Mutations in a minibinder against a DUF3797 domain-containing protein

The target is a bacterial DUF3797 domain-containing protein.

Target sequence: MNAMDFLRISPLINDCPNCSNQFVGNGEGTLEVDENIVKRTCKCGFNFEYDVNNGVSKKKIKQVIDEALNNL

Starting binder sequence: SLSAQEIKEGLMKILDKIAKAVEGRESKKAIKDIVQELIDFVKKNVPNDLMRAKLVSFGKIIASVVEKGDYEKALMDIEDHKEIAEKIQ

The two are predicted to dock like this:
Amino acid sequence: MNAMDFLRISPLINDCPNCSNQFVGNGEGTLEVDENIVKRTCKCGFNFEYDVNNGVSKKKIKQVIDEALNNL
Amino acid sequence: SLSAQEIKEGLMKILDKIAKAVEGRESKKAIKDIVQELIDFVKKNVPNDLMRAKLVSFGKIIASVVEKGDYEKALMDIEDHKEIAEKIQ
């Protein structure tokens, strides 16, 4: 994952979009980054996964966030 | 505990050590041992849970790319790790 793509995504998911939880680890949720995927989970049930091969734009990232919120 | 500036300086020192080892074509094992030193430093010294998880993930990416033998990409991933580390507060 290049830093530019990551830094476009991370501000939108640092705090959980559903419950504002700012923590990961110790059962609070997870953050995992690999070459193409950013994954963020929260203990509230929020589950976000973004594939940068789909293109990185605020609109697309917010669409994935909205889908994750609708799955709660 | 270390200040944000001390953490950044420590990370930059280890990242530069990795970059020099990659540039010098040291063995995969030797380079990955330095990457493990980076990951261990992050786990010990970065207090913010999210920033710690980010930096551990980017360190693991470097280790994976080194294992594949893509040293040019490893140097790029080292620079990406530095950019994330600059966000430590």
């Amino acid at each position: 994952m290049n830093a530019m793509d990551f830094l476009r995504i991370s501000p939108l998911i640092n705090d959980c979009p559903n419950c504002s939880n700012q923590f990961v680890g110790n059962g609070e949720g997870t953050l995992e980054v690999d070459e193409n995927i950013v994954k963020r989970t929260c203990k509230c049930g929020f589950n976000f996964e973004y594939d940068v091969n789909n293109g990185v734009s605020k609109k697309k990232i917010k669409q994935v966030i909205d889908e994750a919120l609708n799955n709660l | 505990s270390l200040s944000a500036q001390e953490i950044k300086e420590g990370l930059m020192k280890i990242l530069d050590k990795i970059a020099k080892a990659v540039e010098g074509r040291e063995s995969k094992k030797a380079i990955k041992d330095i990457v493990q030193e980076l990951i261990d430093f992050v786990k010990k010294n970065v207090p913010n849970d999210l920033m710690r998880a980010k930096l551990v993930s980017f360190g693991k990416i470097i280790a994976s790319v080194v294992e594949k033998g893509d040293y040019e990409k490893a140097l790029m991933d080292i620079e990406d790790h530095k950019e994330i580390a600059e966000k430590i507060q």

All structures and binding effects here are computed predictions, presumably reasonable estimates but not measurements.

1. The starting binder is the first template, the design to which mutations are added and against which each variant is compared. This variant changes its aspartate 49 to glutamine, at a helix 3 position that touches target Val24. It is predicted to bind far worse. No reliable bound structure emerges, so it is only an inference that the longer side chain fits poorly beside this target loop.

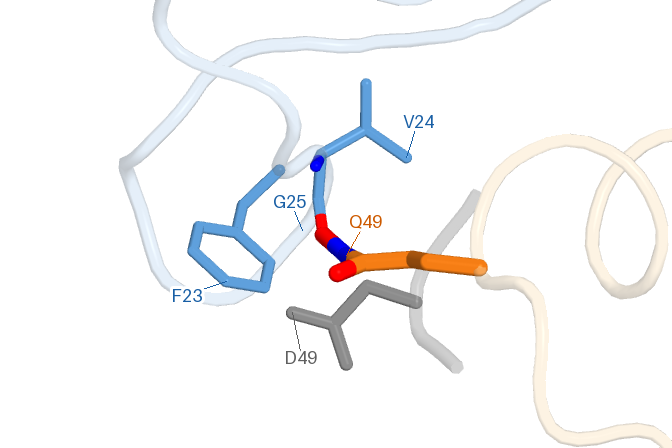
Aspartate 49 to glutamine, with the old side chain in gray, the new one in orange, and target Phe23, Val24 and Gly25 in blue. Here and below, any dashes link polar atoms that lie close in one sampled model; the text counts only contacts that most of the models share.

2. Two helix 3 mutations come together: aspartate 49 to glutamate, beside target Val24, and alanine 53 to leucine, against target Leu31. The variant is predicted to bind much more weakly, and its placement is uncertain. Both side chains grow, so crowding at either site is plausible.

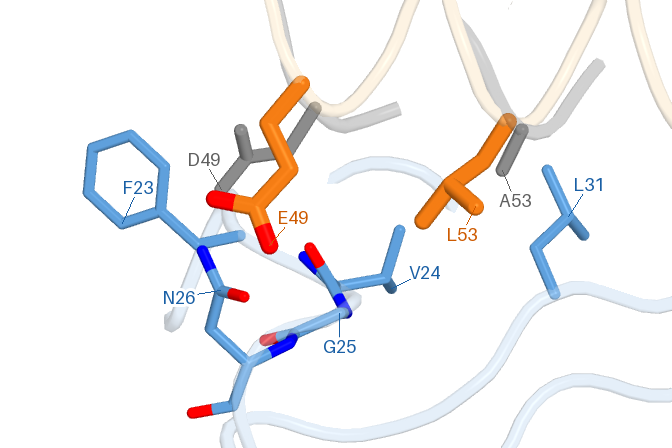
Aspartate 49 to glutamate and alanine 53 to leucine, near target Val24 and Leu31.

3. Changing isoleucine 61 to valine removes one carbon from a helix 3 residue that rests against target Val33 and Asp34. Predicted binding is far worse. The new contacts cannot be trusted, but valine may be too short to fill the same space.

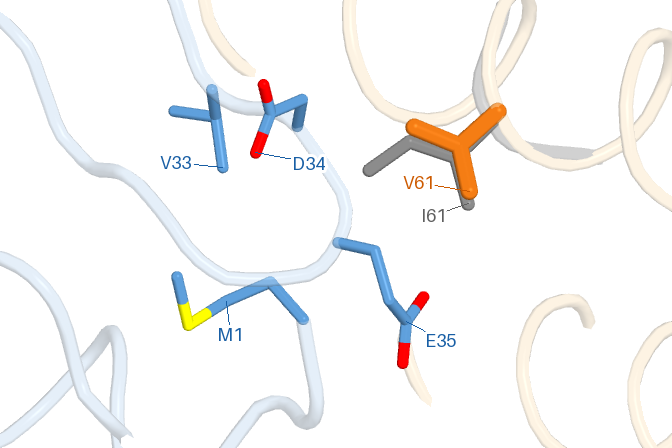
Isoleucine 61 to valine, overlaid on the template's pose beside target Val33 and Asp34.

4. This variant pairs aspartate 49 to methionine, next to target Val24, with serine 57 to tyrosine. The serine, also in helix 3, touches target Val33 and hydrogen-bonds to its backbone. The pair is predicted to bind much worse, with no dependable arrangement of the chains. Tyrosine keeps a hydroxyl but probably holds it too far out for that bond, and methionine may also be too long.

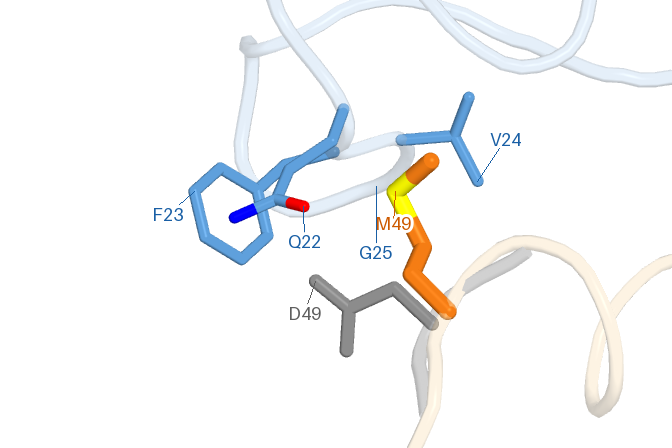
Aspartate 49 to methionine, overlaid on the template's pose near target Phe23 and Val24.

5. Leucine 50 to alanine trims a helix 3 side chain lying against target Asn14, Val24 and Leu31. The resulting binder is predicted to bind far more weakly. Its position is unresolved, though a lone methyl group is unlikely to cover the nonpolar surface that leucine buries.

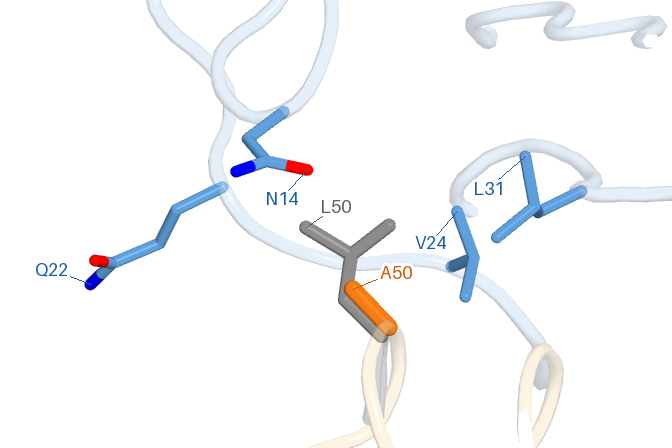
Leucine 50 to alanine, overlaid on the template's pose among target Asn14, Val24 and Leu31.

6. In helix 4, the mutations are aspartate 80 to lysine and glutamate 83 to lysine. Both original residues touch target Ala3, and the aspartate also meets target Asn2 and hydrogen-bonds to the Ala3 backbone. Much weaker binding is predicted, without a credible complex. Lysine cannot accept a hydrogen bond as a carboxylate does, which may matter, but the two charge reversals cannot be separated.

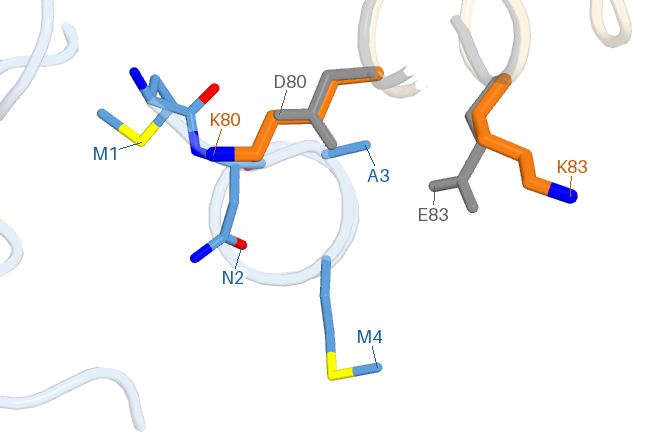
Aspartate 80 to lysine and glutamate 83 to lysine, overlaid on the template's pose near target Asn2 and Ala3.

7. Aspartate 49 to tryptophan and serine 57 to leucine alter the contact with target Val24 and the hydrogen bond to target Val33, respectively. This variant is predicted to bind far worse and cannot be placed with confidence. Leucine's side chain forms no hydrogen bonds and tryptophan adds considerable bulk, so either could be responsible.

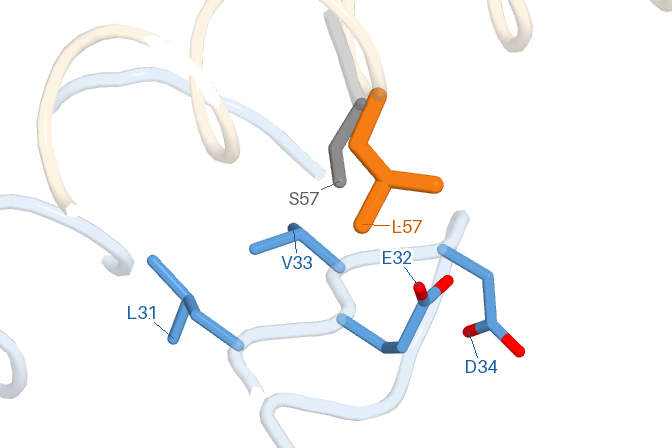
Serine 57 to leucine, overlaid on the template's pose along target Leu31 to Asp34.

8. Lysine 54 to arginine and glutamate 83 to aspartate both preserve charge. The helix 3 lysine lies against target Phe6 and Leu31 and hydrogen-bonds to target Asn14, while the glutamate touches target Ala3. The prediction is for much worse binding, with the new contacts undetermined. Shape and reach may therefore matter at one or both sites, even when charge is unchanged.

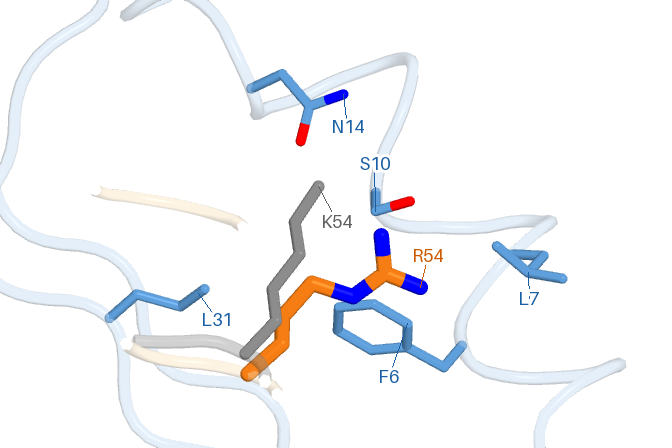
Lysine 54 to arginine, overlaid on the template's pose near target Phe6, Asn14 and Leu31.

9. Phenylalanine 58 to alanine removes a helix 3 ring that contacts target Met1, Phe6 and Val33, and glutamate 83 to histidine changes a neighbor of target Ala3. The variant is predicted to bind far more weakly. No clear binding mode appears. A gap in the hydrophobic contact is a likely cause, although the histidine could contribute.

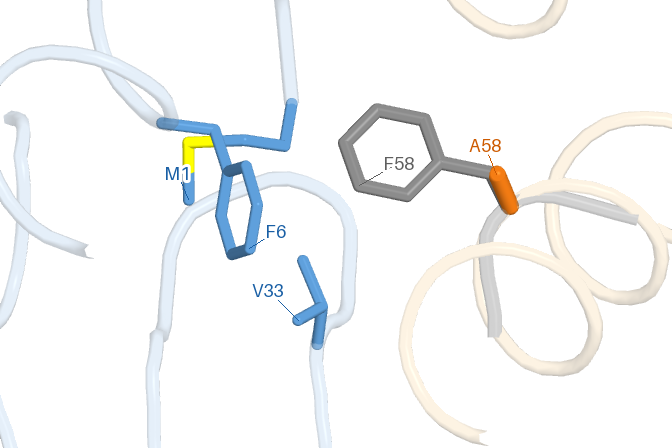
Phenylalanine 58 to alanine, overlaid on the template's pose beside target Met1, Phe6 and Val33.

10. Aspartate 49 to serine puts a smaller, neutral residue at the contact with target Val24. This variant is predicted to bind better and becomes the template. Serine keeps that contact and adds a hydrogen bond to the Val24 backbone. A short hydroxyl side chain seems to suit the close approach to this loop, consistent with the results for longer residues here.

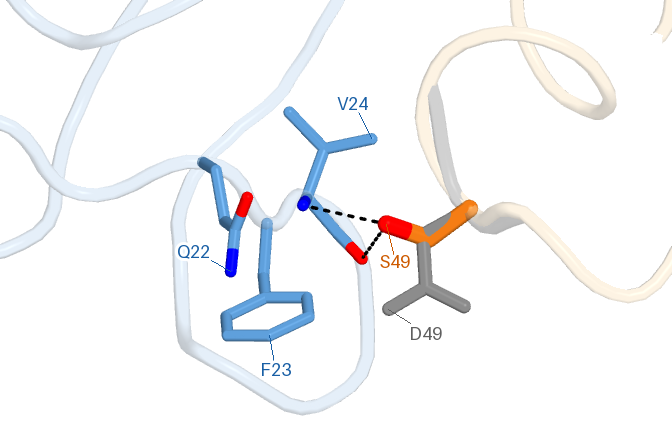
Aspartate 49 to serine, beside target Gln22, Phe23 and Val24.

11. With Ser49 carried forward, isoleucine 61 to valine is combined with lysine 73 to histidine. The isoleucine touches target Val33 and Asp34, and the helix 4 lysine forms a salt bridge with target Glu35. Binding is predicted to be much worse, and the geometry is unreliable. Valine was already costly alone, and the shorter, mostly neutral histidine probably gives up the salt bridge too.

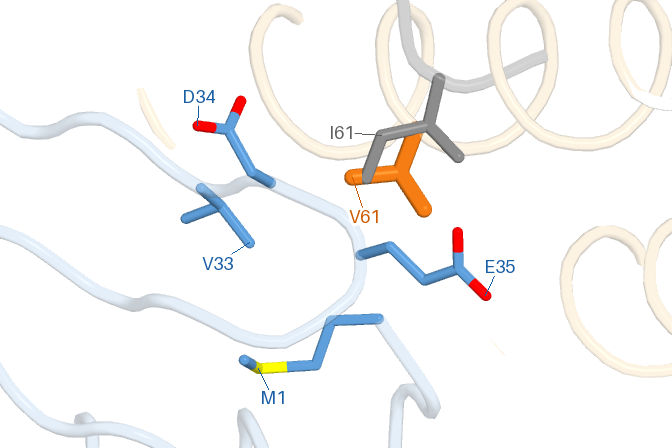
Isoleucine 61 to valine, near target Val33, Asp34 and Glu35.

12. Serine 57 to asparagine and phenylalanine 58 to leucine change adjacent residues. The serine hydrogen-bonds to the backbone of target Val33, and the ring meets target Met1, Phe6 and Val33. The variant is predicted to bind more tightly, so both mutations enter the template. Asn57 hydrogen-bonds to the backbones of target Leu31 and Val33, while Leu58 sits against target Ala3, Phe6 and Leu7. The binder shifts: its Ile61 gains target Met1, Asn2 and Ala3, its Leu50 and Lys54 leave target Leu31, and Lys54 loses its bond to target Asn14. The added backbone bond may outweigh these losses, but neither mutation is tested alone here.

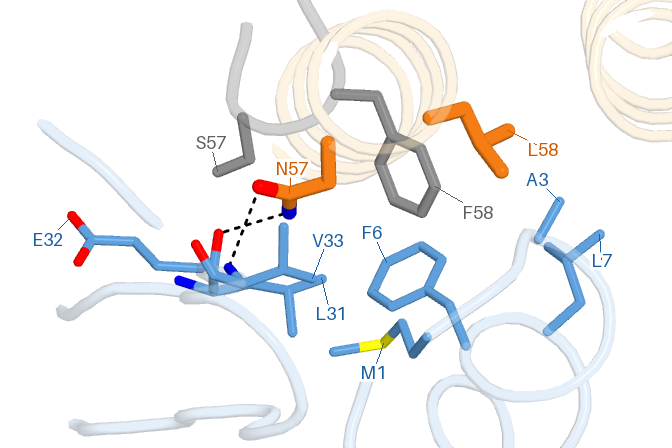
Serine 57 to asparagine and phenylalanine 58 to leucine, with target Ala3, Phe6, Leu7, Leu31 and Val33.

13. Serine 49 to glutamine replaces the hydrogen-bond partner of target Val24, and alanine 53 to serine adds a hydroxyl against target Leu31. The pair is predicted to bind far worse, leaving no trustworthy contacts to inspect. Glutamine was unfavorable here before, and a polar group against leucine may add to the cost.

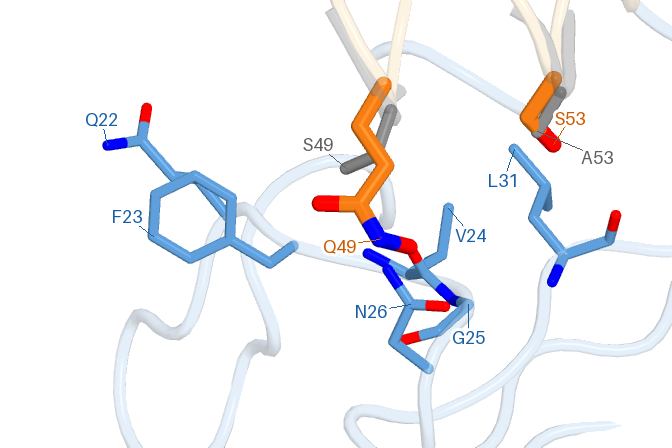
Serine 49 to glutamine and alanine 53 to serine, near target Val24 and Leu31.

14. The next mutations are lysine 73 to glutamine and isoleucine 84 to tryptophan, both in helix 4. In the current template, the lysine only grazes target Asn2 and the isoleucine contacts target Leu7. Predicted binding is much weaker. Gln73 touches target Asn2, Trp84 still meets target Leu7, and binder Lys54 regains its bond to target Asn14. These contacts do not explain the decline.

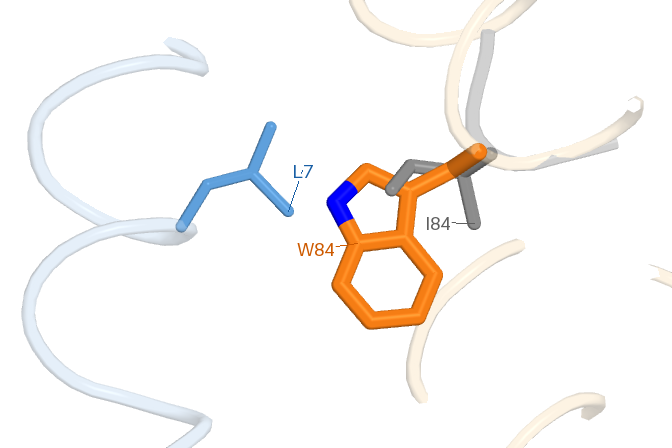
Isoleucine 84 to tryptophan, beside target Leu7.

15. Aspartate 77 to arginine reverses a charge in helix 4, where the aspartate touches target Asn2 and Ala3 and hydrogen-bonds to the Ala3 backbone. The variant is predicted to bind far more weakly. Arg77 reaches target Met1 and Asn2 and forms a salt bridge with target Glu35. The binder shifts, and its Lys54 recovers target Asn14 and Leu31, but its Leu58 loses target Ala3 and Phe6. The salt bridge may not repay the lost backbone bond and hydrophobic contact.

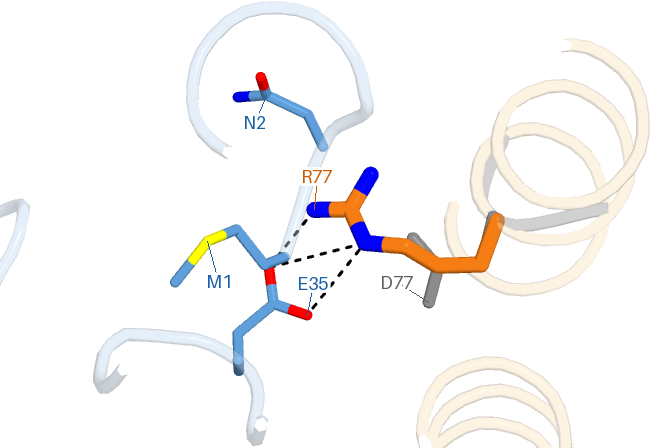
Aspartate 77 to arginine, with the template overlaid on the new pose near target Met1, Asn2 and Glu35.

16. Leucine 58 to phenylalanine puts the ring back where leucine touches target Ala3, Phe6 and Leu7. Much worse binding is predicted. Phe58 keeps target Ala3 and Phe6 but not Leu7. Although binder Lys54 regains its bond to target Asn14, Asn57 loses target Phe6 and Ile61 loses target Asn2 and Ala3. The larger ring may fit poorly in the pose this template adopts.

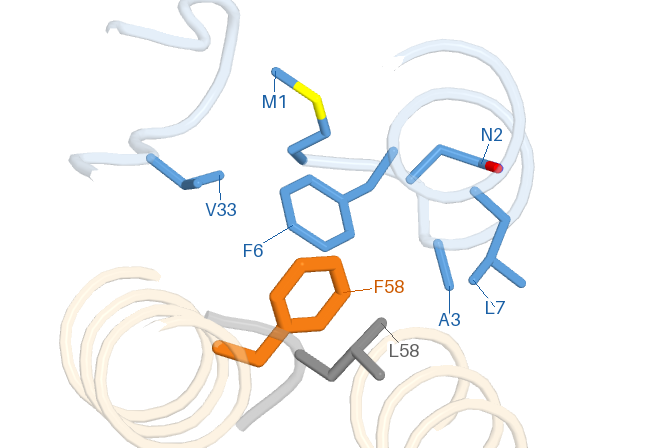
Leucine 58 to phenylalanine, among target Ala3, Phe6, Leu7 and Val33.

17. This variant combines leucine 58 to phenylalanine with aspartate 77 to arginine. The leucine contacts target Ala3, Phe6 and Leu7, and the aspartate touches target Asn2 and bonds to the Ala3 backbone. The combination is predicted to bind better and becomes the template. The binder shifts, seating Phe58 against target Phe6 and Val33, while Arg77 meets target Met1 and Asn2 and forms the salt bridge with target Glu35. Binder Lys54 recovers target Asn14 and Leu31, and Ile61 trades target Met1 and Asn2 for Asp34. Each mutation was strongly unfavorable alone, so the gain belongs to the pair. Arginine probably favors a pose in which the ring can reach Phe6 and leucine cannot.

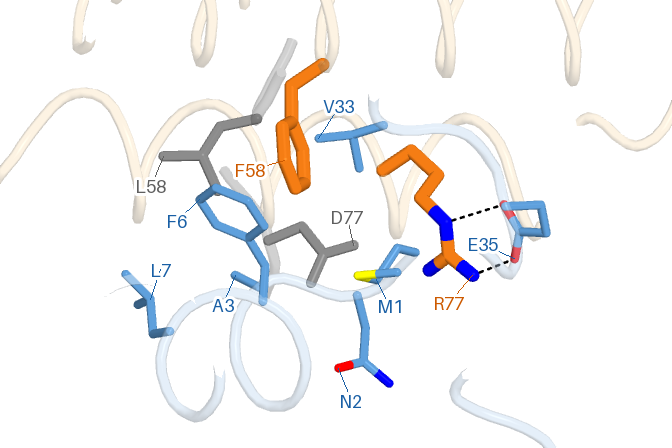
Leucine 58 to phenylalanine and aspartate 77 to arginine, with target Met1, Asn2, Phe6, Val33 and Glu35.

Variant 17 is the best design overall and is predicted to bind far more tightly than the start. It carries aspartate 49 to serine, serine 57 to asparagine and aspartate 77 to arginine, with position 58 back at its original phenylalanine.

Final binder sequence: SLSAQEIKEGLMKILDKIAKAVEGRESKKAIKDIVQELIDFVKKNVPNSLMRAKLVNFGKIIASVVEKGDYEKALMRIEDHKEIAEKIQ

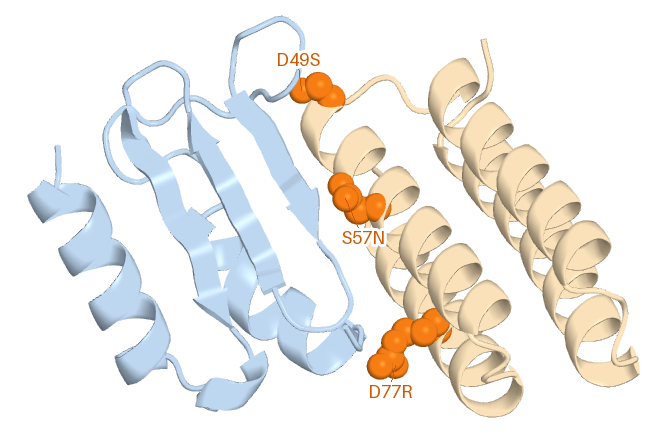
The final complex, with the target in pale blue, the binder in pale orange, and side chains that differ from the start as orange spheres.

For this target, the predictions favor compact polar residues that bond to exposed backbone, arranged around a hydrophobic center. On binder helix 3, Ser49 bonds to target Val24, and Asn57 to target Leu31 and Val33. Binder Leu50, Ala53, Phe58 and Ile61 supply nonpolar surface, and Lys54 offers both a hydrocarbon stem and a hydrogen bond to target Asn14. On helix 4, Asp80 bonds to the backbone of target Ala3, Ile84 covers target Ala3, Phe6 and Leu7, and the positive Lys73 and Arg77 pair with target Glu35.

The predictions argue against long side chains at binder position 49 and shorter ones at 50 or 61. Less certainly, because they appear only in paired mutations, bulky residues at 53, 57 or 84 and lysines at 80 and 83 are also best avoided. Phe58 and Arg77 are favored as a pair in the final design, and keeping only one is predicted to weaken binding greatly.